The target is a periplasmic heavy metal sensor from Acetobacteraceae.

Target sequence: MMKKMLLAAAVMTGLAGTAGHAALAHDAPPPPPPGEGCGGHGPHHGHLLSLHGITLTSAQHKKLAALMHGDHPDFRADMEQERALHKQLRTLLTTPGTVDQASLTSVEQQLDALHQKREAQRLQFEVKIHDILTPDQLAQIKDRQDKIDALHEQLHALMEPPPPPQK

Starting binder sequence: NEELEEIFEELKEAAEELEEILEDIEEGGEYYPSPKEMIEQMLDFAEESMAQLLEQMEKEKRQ

Predicted starting complex, target first:
Amino acid sequence: MMKKMLLAAAVMTGLAGTAGHAALAHDAPPPPPPGEGCGGHGPHHGHLLSLHGITLTSAQHKKLAALMHGDHPDFRADMEQERALHKQLRTLLTTPGTVDQASLTSVEQQLDALHQKREAQRLQFEVKIHDILTPDQLAQIKDRQDKIDALHEQLHALMEPPPPPQK
Amino acid sequence: NEELEEIFEELKEAAEELEEILEDIEEGGEYYPSPKEMIEQMLDFAEESMAQLLEQMEKEKRQ
Repeated sequence: MMKKMLLAAAVMTGLAGTAGHAALAHDAPPPPPPGEGCGGHGPHHGHLLSLHGITLTSAQHKKLAALMHGDHPDFRADMEQERALHKQLRTLLTTPGTVDQASLTSVEQQLDALHQKREAQRLQFEVKIHDILTPDQLAQIKDRQDKIDALHEQLHALMEPPPPPQK
Repeated sequence: NEELEEIFEELKEAAEELEEILEDIEEGGEYYPSPKEMIEQMLDFAEESMAQLLEQMEKEKRQ
């Protein structure tokens, strides 16, 4: 799947200077609430570590590439498993007569287990990114996020209605 | 320079695969929580890395 057009597309995407591929990769969902865009231009997709403004070494870039190539879940198999579980729910709910509650509970438990596995995998990927970074880089990420949080708190306070006057 | 281009190509290939998977997931409907969130997370990291590599490779060509 190596193609010269994709290198050119990646260059254009990287040079666009906005929320980057994340903005292009998302089908147009409803606009986010105004509060999510406070200050105008930051990405709003919530992974816990943001590499924005953090310079990586060549060795770190290489480790990141390795994580992308094979240290992730089989997303297609995972999607097909969930699709099959939802199909089972649809079958149970469209069968005439008394609904089989035991089977509904069993499918719901399997969906819960699948969703918990996904969240654990997502957090473990954040741990792998953490392990690539240096203590100085982690401190920069924390400092940047603390400043962003403080600005959000100031903005929220300015937009909050004043308390009722006291007698 | 050749090492940076190799790293960039590896990231691009992985990102292309993830983009295809993301499109398939969105076509099949959205279930919460979906694998979409992790794919988007991975793409954000890859894009930042690729942007840095492109800038570095361009600086090296100017020298």

Every structure and binding outcome here is a computational prediction, and none has been measured.

The K12I+Q52I mutant is one to drop, as it is predicted to bind worse than the starting design, which serves as the template until something improves on it. Binder K12, on helix 1, has no steady contact. Q52, on helix 2, hydrogen bonds to the backbone of target I54 and L56, and both bonds to and packs against target H61. The mutant cannot be placed on the target with confidence. Isoleucine has no polar group to replace the glutamine amide, so lost hydrogen bonds are a plausible cause, although K12I may contribute.

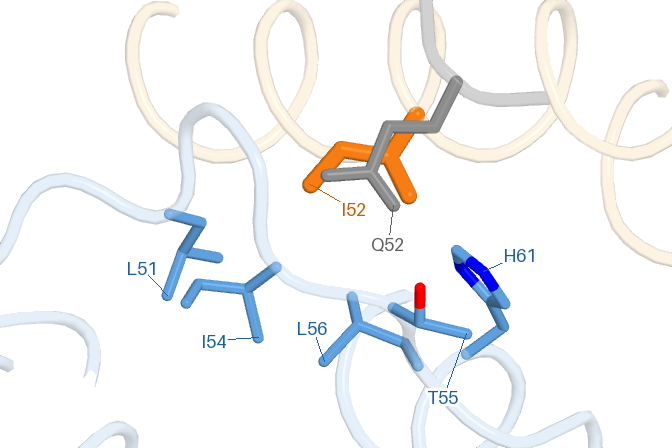
Q52I near target I54, L56 and H61, with the old side chain in gray, the new one in orange and target residues in blue. The close-ups each come from a single predicted structure, whose polar contacts are dashed; the text follows the consensus of the predictions, so the two can differ.

Against the target, E13R+L22V+L53F is predicted to perform far worse than the template and is discarded. On helix 1, binder E13 only grazes target H69 and L22 makes no lasting contact, while L53 on helix 2 rests against target H61. No reliable pose emerges. A rigid phenyl ring may fit poorly beside H61, but the charge reversal at 13 and the less helix-friendly valine at 22 are also suspects.

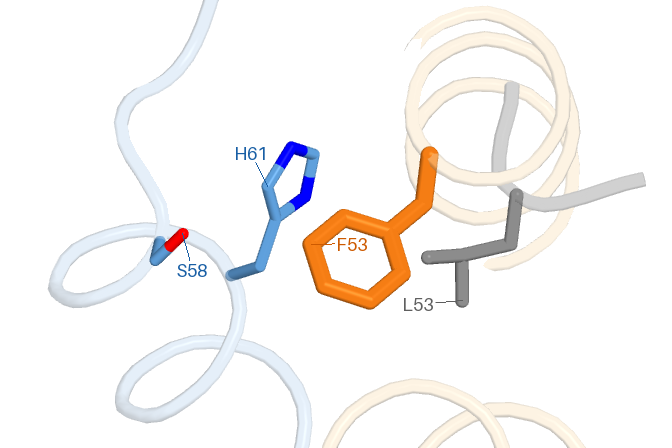
L53F with target S58 and H61.

The sequence containing S34D is expected to bind about as tightly as the template, which stays. Binder S34, near the start of helix 2, brushes target R118. Aspartate packs against that arginine but also brings negative charge close to target E119. The pose shifts, and binder Q41 and F45 lose their packing on target E126 and L49, respectively. The gains and costs may simply cancel.

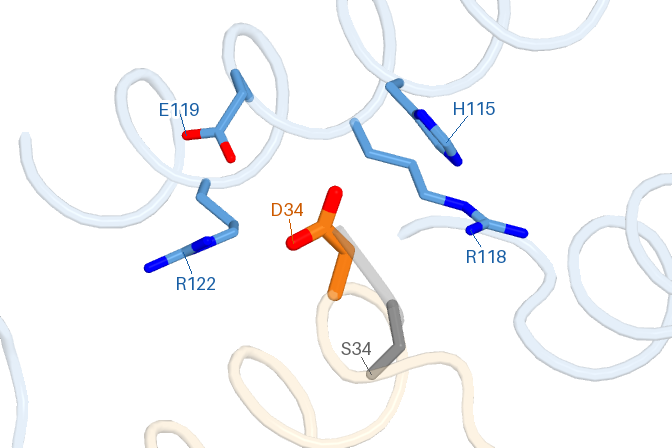
S34D among target H115, R118, E119 and R122.

The E10A mutant shows essentially unchanged predicted binding and is not kept. Binder E10, on helix 1, packs against target H69 and makes a backbone hydrogen bond to it. Alanine preserves the bond and gives up the packing, while binder E13 now leans on H69. The glutamate side chain appears dispensable, perhaps because a neighbor can cover for it.

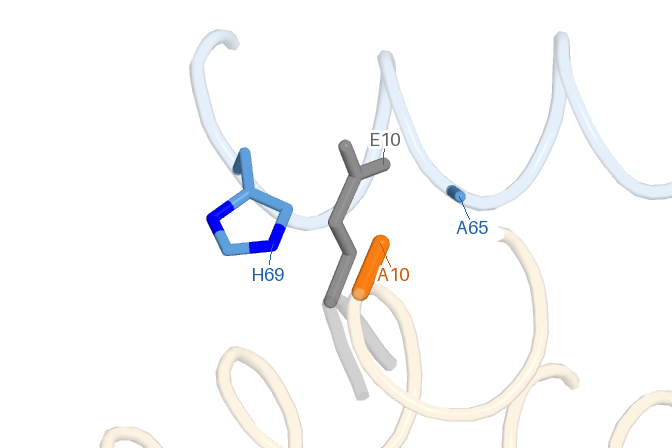
E10A beside target A65 and H69.

K12P is a drop, with weaker predicted binding. The binder's lysine has no steady target contact to lose, yet the proline mutant has no dependable pose. Proline lacks the backbone NH needed within a helix and probably distorts helix 1. A position can matter to the fold without touching the target.

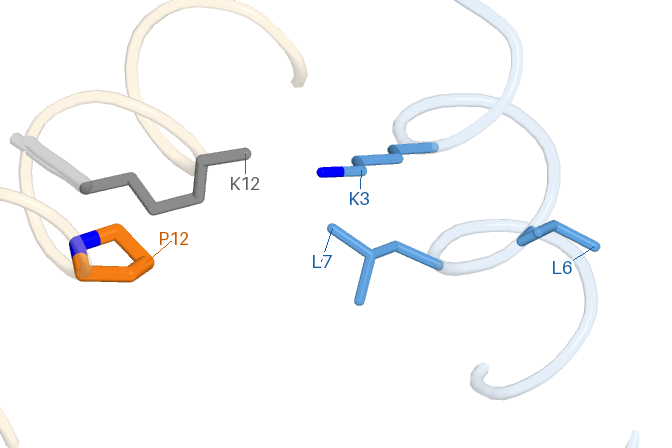
K12P with target K3, L6 and L7.

In the prediction, A46P performs far worse than the template and is rejected. Binder A46 lies in the middle of helix 2, packed against target M68, and with proline there the model finds no convincing placement. A kink at this point would likely disturb both that close fit and the neighboring contacts of binder M42, F45 and S49.

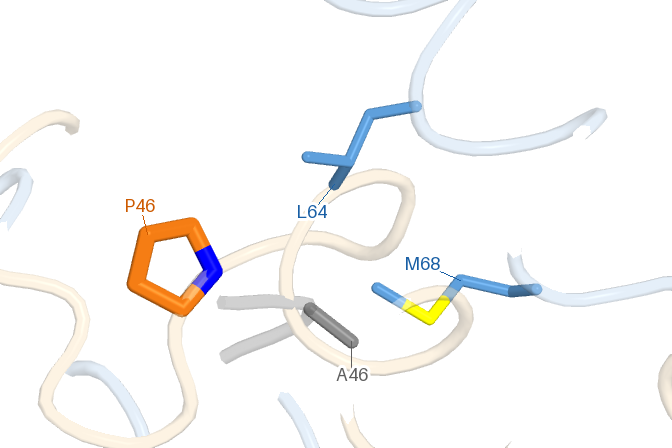
A46P, laid onto the earlier design's pose, with target L64 and M68.

With E47F, the binder is modelled to hold the target about as tightly as before, so the template is unchanged. Neither glutamate nor phenylalanine at this helix 2 position makes steady contact, although the pose moves. A hydrophobic ring seems to offer little when it has no target surface to lie against.

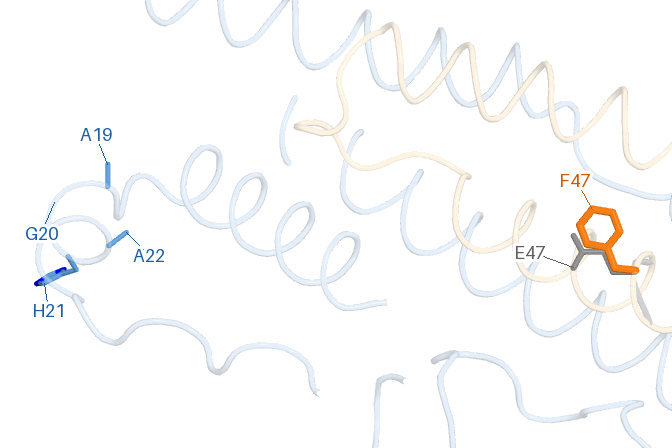
E47F with target A19, G20, H21 and A22.

The E10D+L53T mutant shows poorer predicted binding and is set aside. The substitutions alter the binder residues that meet target H69 and H61, respectively, and the resulting pose is uncertain. Since alanine is tolerated at 10, losing the glutamate is unlikely to be the whole explanation. Threonine offers H61 less hydrophobic surface than leucine, and both new residues are poorer helix formers, so either could be responsible.

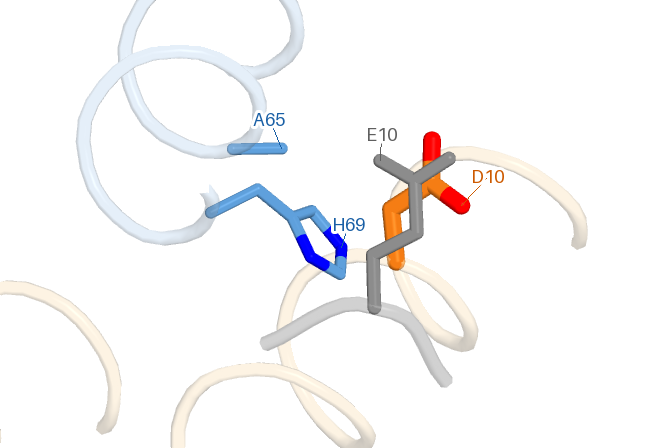
E10D next to target A65 and H69.

E9Q+L11R+E47Y is another drop, predicted to bind worse than the template. Binder E9 and E47 have no stable contacts, whereas L11 on helix 1 packs against target L64 and A65. The mutant does not settle into a trustworthy pose. Forcing a charged arginine onto that nonpolar patch is the likeliest problem, especially as position 47 has already tolerated a ring, but L11R is not tested alone.

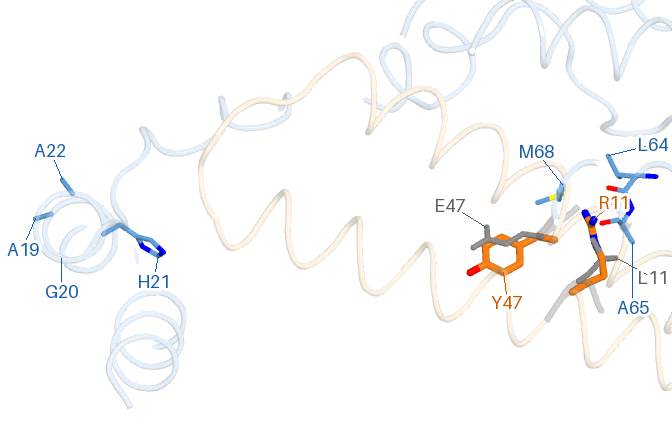
L11R and E47Y, with target L64, A65 and M68 and the stretch from A19 to A22.

Against the target, E13V+L53Y is computed to fare worse than the template and is not retained. Valine replaces the binder glutamate that skims target H69, and tyrosine replaces the leucine on target H61. The new contacts cannot be read reliably. Phenylalanine, threonine and tyrosine at 53 have now each appeared in a weaker mutant, which suggests that leucine suits the spot, though each came with other substitutions.

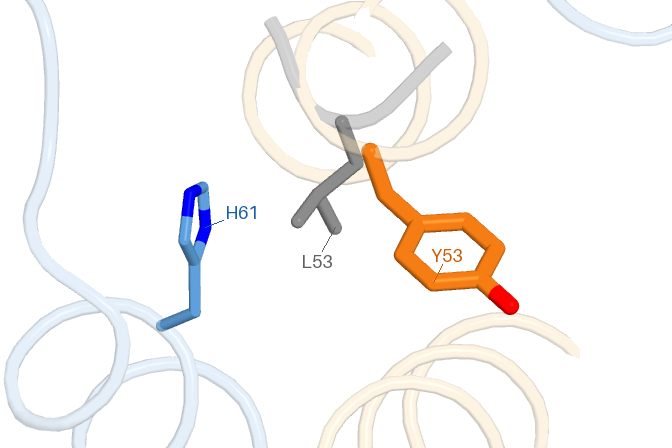
L53Y beside target H61.

The sequence containing M42A is predicted to bind more loosely and is dropped. Binder M42 reaches from helix 2 to target M68, H72, F75 and F125. A long, flexible methionine can mold itself to such a largely hydrophobic cluster. Alanine probably leaves a cavity there, consistent with the mutant's lack of a well-defined pose.

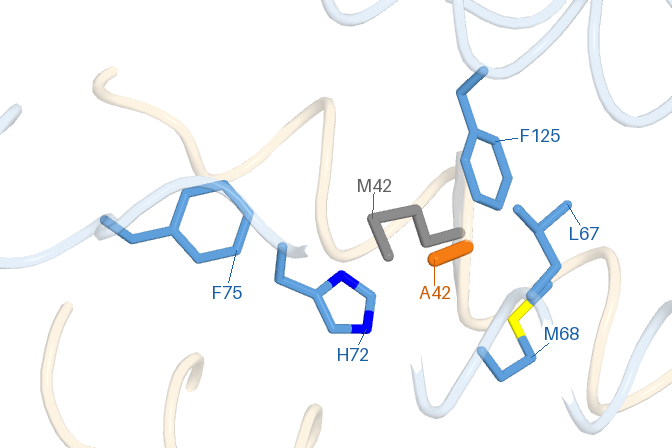
M42A amid target M68, H72, F75 and F125.

The F45I mutant shows far better predicted binding and becomes the template. Binder F45, on helix 2, packs against target H47, L49, L51, L64, F125 and I129. Isoleucine keeps L51, L64, F125 and I129, lets go of H47 and L49, and adds M68. As the pose shifts, binder E48 gains packing on target H52 and binder Q52 on target L56, while binder M38 and Q41 lose theirs on target Q121 and E126, respectively. The smaller, branched side chain may let the helix seat better than the flat ring allows. In a hydrophobic pocket, shape can matter more than bulk.

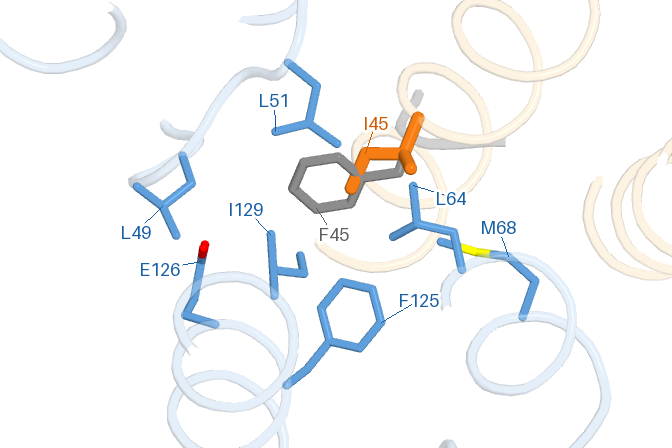
F45I surrounded by target L49, L51, L64, M68, F125 and I129.

E10Y+E26Q+S49D is a drop, with far weaker predicted binding than the new template. Binder E10 now only lightly touches target A65 and H69, E26 has no steady contact, and S49 on helix 2 hydrogen bonds to target H61. No credible pose is found for the mutant. Aspartate may disrupt the serine's bond and put charge in a sheltered spot, or tyrosine may crowd helix 1 against the target. The combination cannot distinguish these explanations.

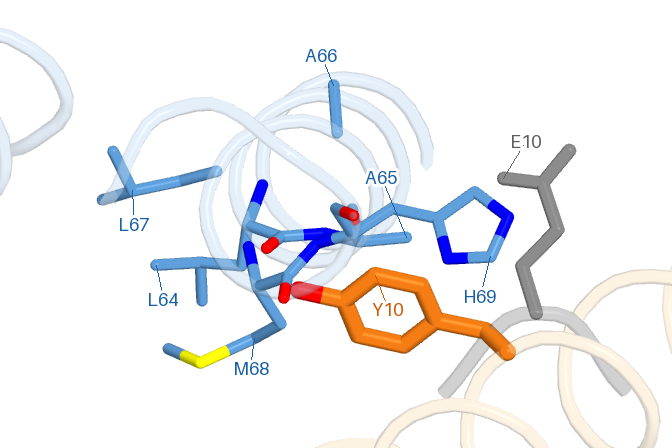
E10Y, laid onto the earlier design's pose, near target A65, M68 and H69.

Against the target, I39R is predicted to do far worse than the template and is rejected. Binder I39, on helix 2, packs against target F75. Arginine still touches that ring, but the pose rearranges. Binder L18 and M38 both lose F75, and M38 also loses target P73, while binder I21 picks up target H72 and binder I25 picks up F75. The long, charged side chain seems to unsettle the hydrophobic cluster around F75. Keeping a residue's own contact is little help if its neighbors lose theirs.

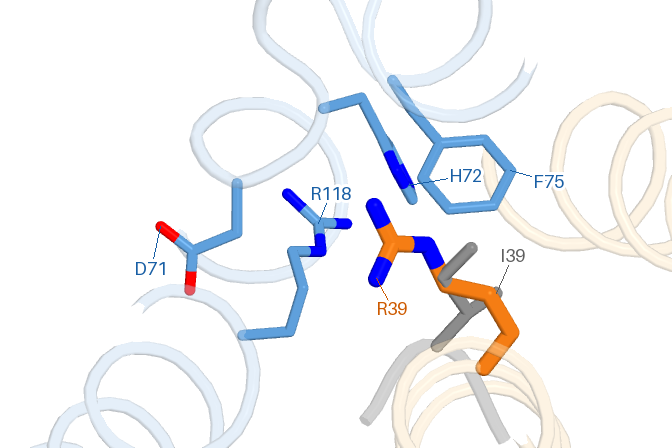
I39R with target D71, H72, F75 and R118.

The sequence containing I7W+P35Q+E47R is expected to bind more tightly and takes over as the template. On helix 1, binder I7 packs against target H61 and K62, whereas tryptophan lies against S58 and K62, where its broad ring can cover the lysine's aliphatic stem. On helix 2, glutamine at 35 keeps the proline's contact with target F75 and adds R118. Position 47 still has no steady contact. Elsewhere, binder L11 gains target M68, and binder E48 loses target H52. The new packing at 7 and 35 could explain the improvement, but no substitution is isolated.

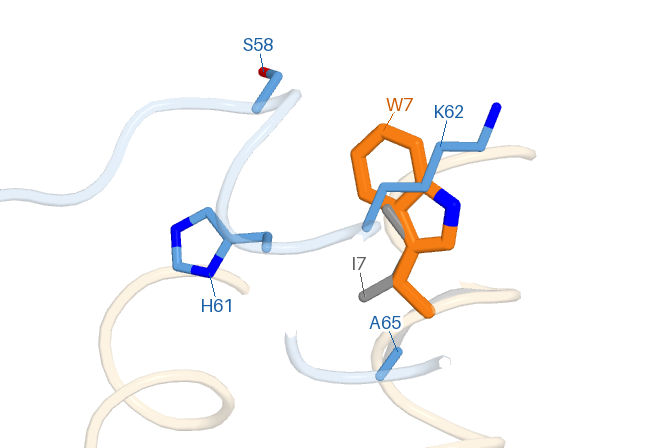
I7W, with the old binder laid onto the new pose, near target S58, H61, K62 and A65.

The E17Y+S34D mutant shows better predicted binding and is carried forward as the template. Binder E17, on helix 1, has no steady contact, but tyrosine packs against target H72, a natural partner for an aromatic ring. Binder S34 only grazes target R118 and R122, and aspartate again sits near the like charge of target E119. S34D alone was neutral on the starting design, which points toward the tyrosine, although the aspartate could behave differently in this background.

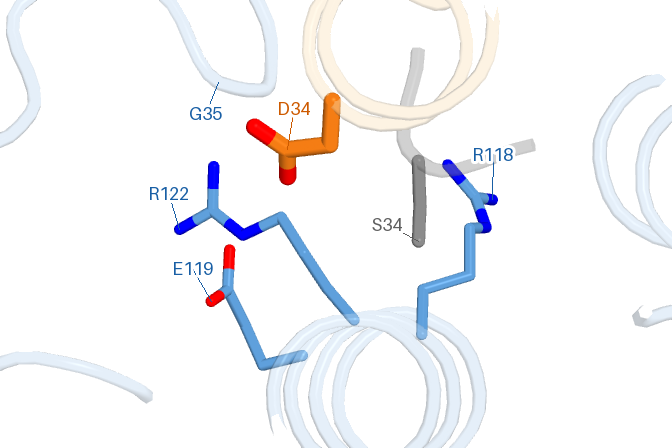
S34D near target R118, E119 and R122.

P33L+M42W+S49V is a drop, predicted to bind far worse than the template. Binder position 33 has no steady contact before or after. Tryptophan at 42 keeps the methionine's partners and adds target L67, D71 and P73. Valine at 49 packs against target H61 and L64 but forfeits the hydrogen bond to H61. Binder D34 gains a salt bridge to target R118, binder Y32 reaches target R83, and binder Q41 meets target H47. However, Q41 loses its hydrogen bond to the backbone of target L49, and binder M38 and I45 lose target F125 and L64, respectively. An oversized tryptophan may displace its neighbors, or the lost hydrogen bonds may cost more than the added packing repays.

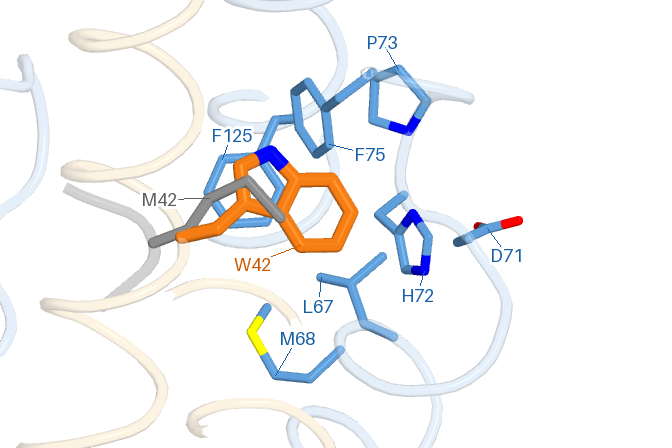
M42W amid target L67, M68, D71, H72, P73, F75 and F125.

The best design overall combines I7W+E17Y+S34D+P35Q+F45I+E47R. It is predicted to bind far better than the starting design, with a confidently modelled interface.

Final binder sequence: NEELEEWFEELKEAAEYLEEILEDIEEGGEYYPDQKEMIEQMLDIARESMAQLLEQMEKEKRQ

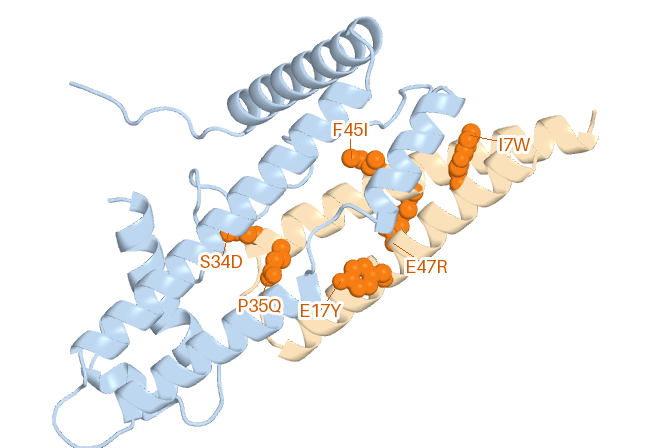
The whole final complex, with the target in pale blue, the binder in pale orange and side chains that differ from the start as orange spheres.

For this target, the predictions favor a hydrophobic center built from well-fitting aliphatic side chains. Isoleucine at binder position 45, the clearest single gain, fits among target L51, L64, M68, F125 and I129. Methionine at 42 spans target M68, H72, F75 and F125. Binder L18, I21, M38 and I39 gather around target F75, while binder L11 and A14 cover target M68.

Around that center, the predictions favor keeping a small hydrogen-bonding serine at binder position 49 and leucine at 53 against target H61, with glutamine at 52 to bond to the backbone of target I54 and L56. Aromatics at 7 and 17, facing target K62 and H72, and glutamine at 35, bonding to target R118, all belong to improved mutants. The evidence for each of these comes from combined substitutions. In the final model, binder E20 and D24 also form salt bridges with target R76, and binder E37 with target R122, though none of the three is varied.

The predictions argue against proline within the helices at binder positions 12 and 46, arginine at 39 and a shortened side chain at 42. Less certainly, they disfavor charge at 11 or 49 and bulky rings at 42 or 53. Positions 10, 34 and 47 each tolerate a substitution, but those changes alone bring no predicted gain.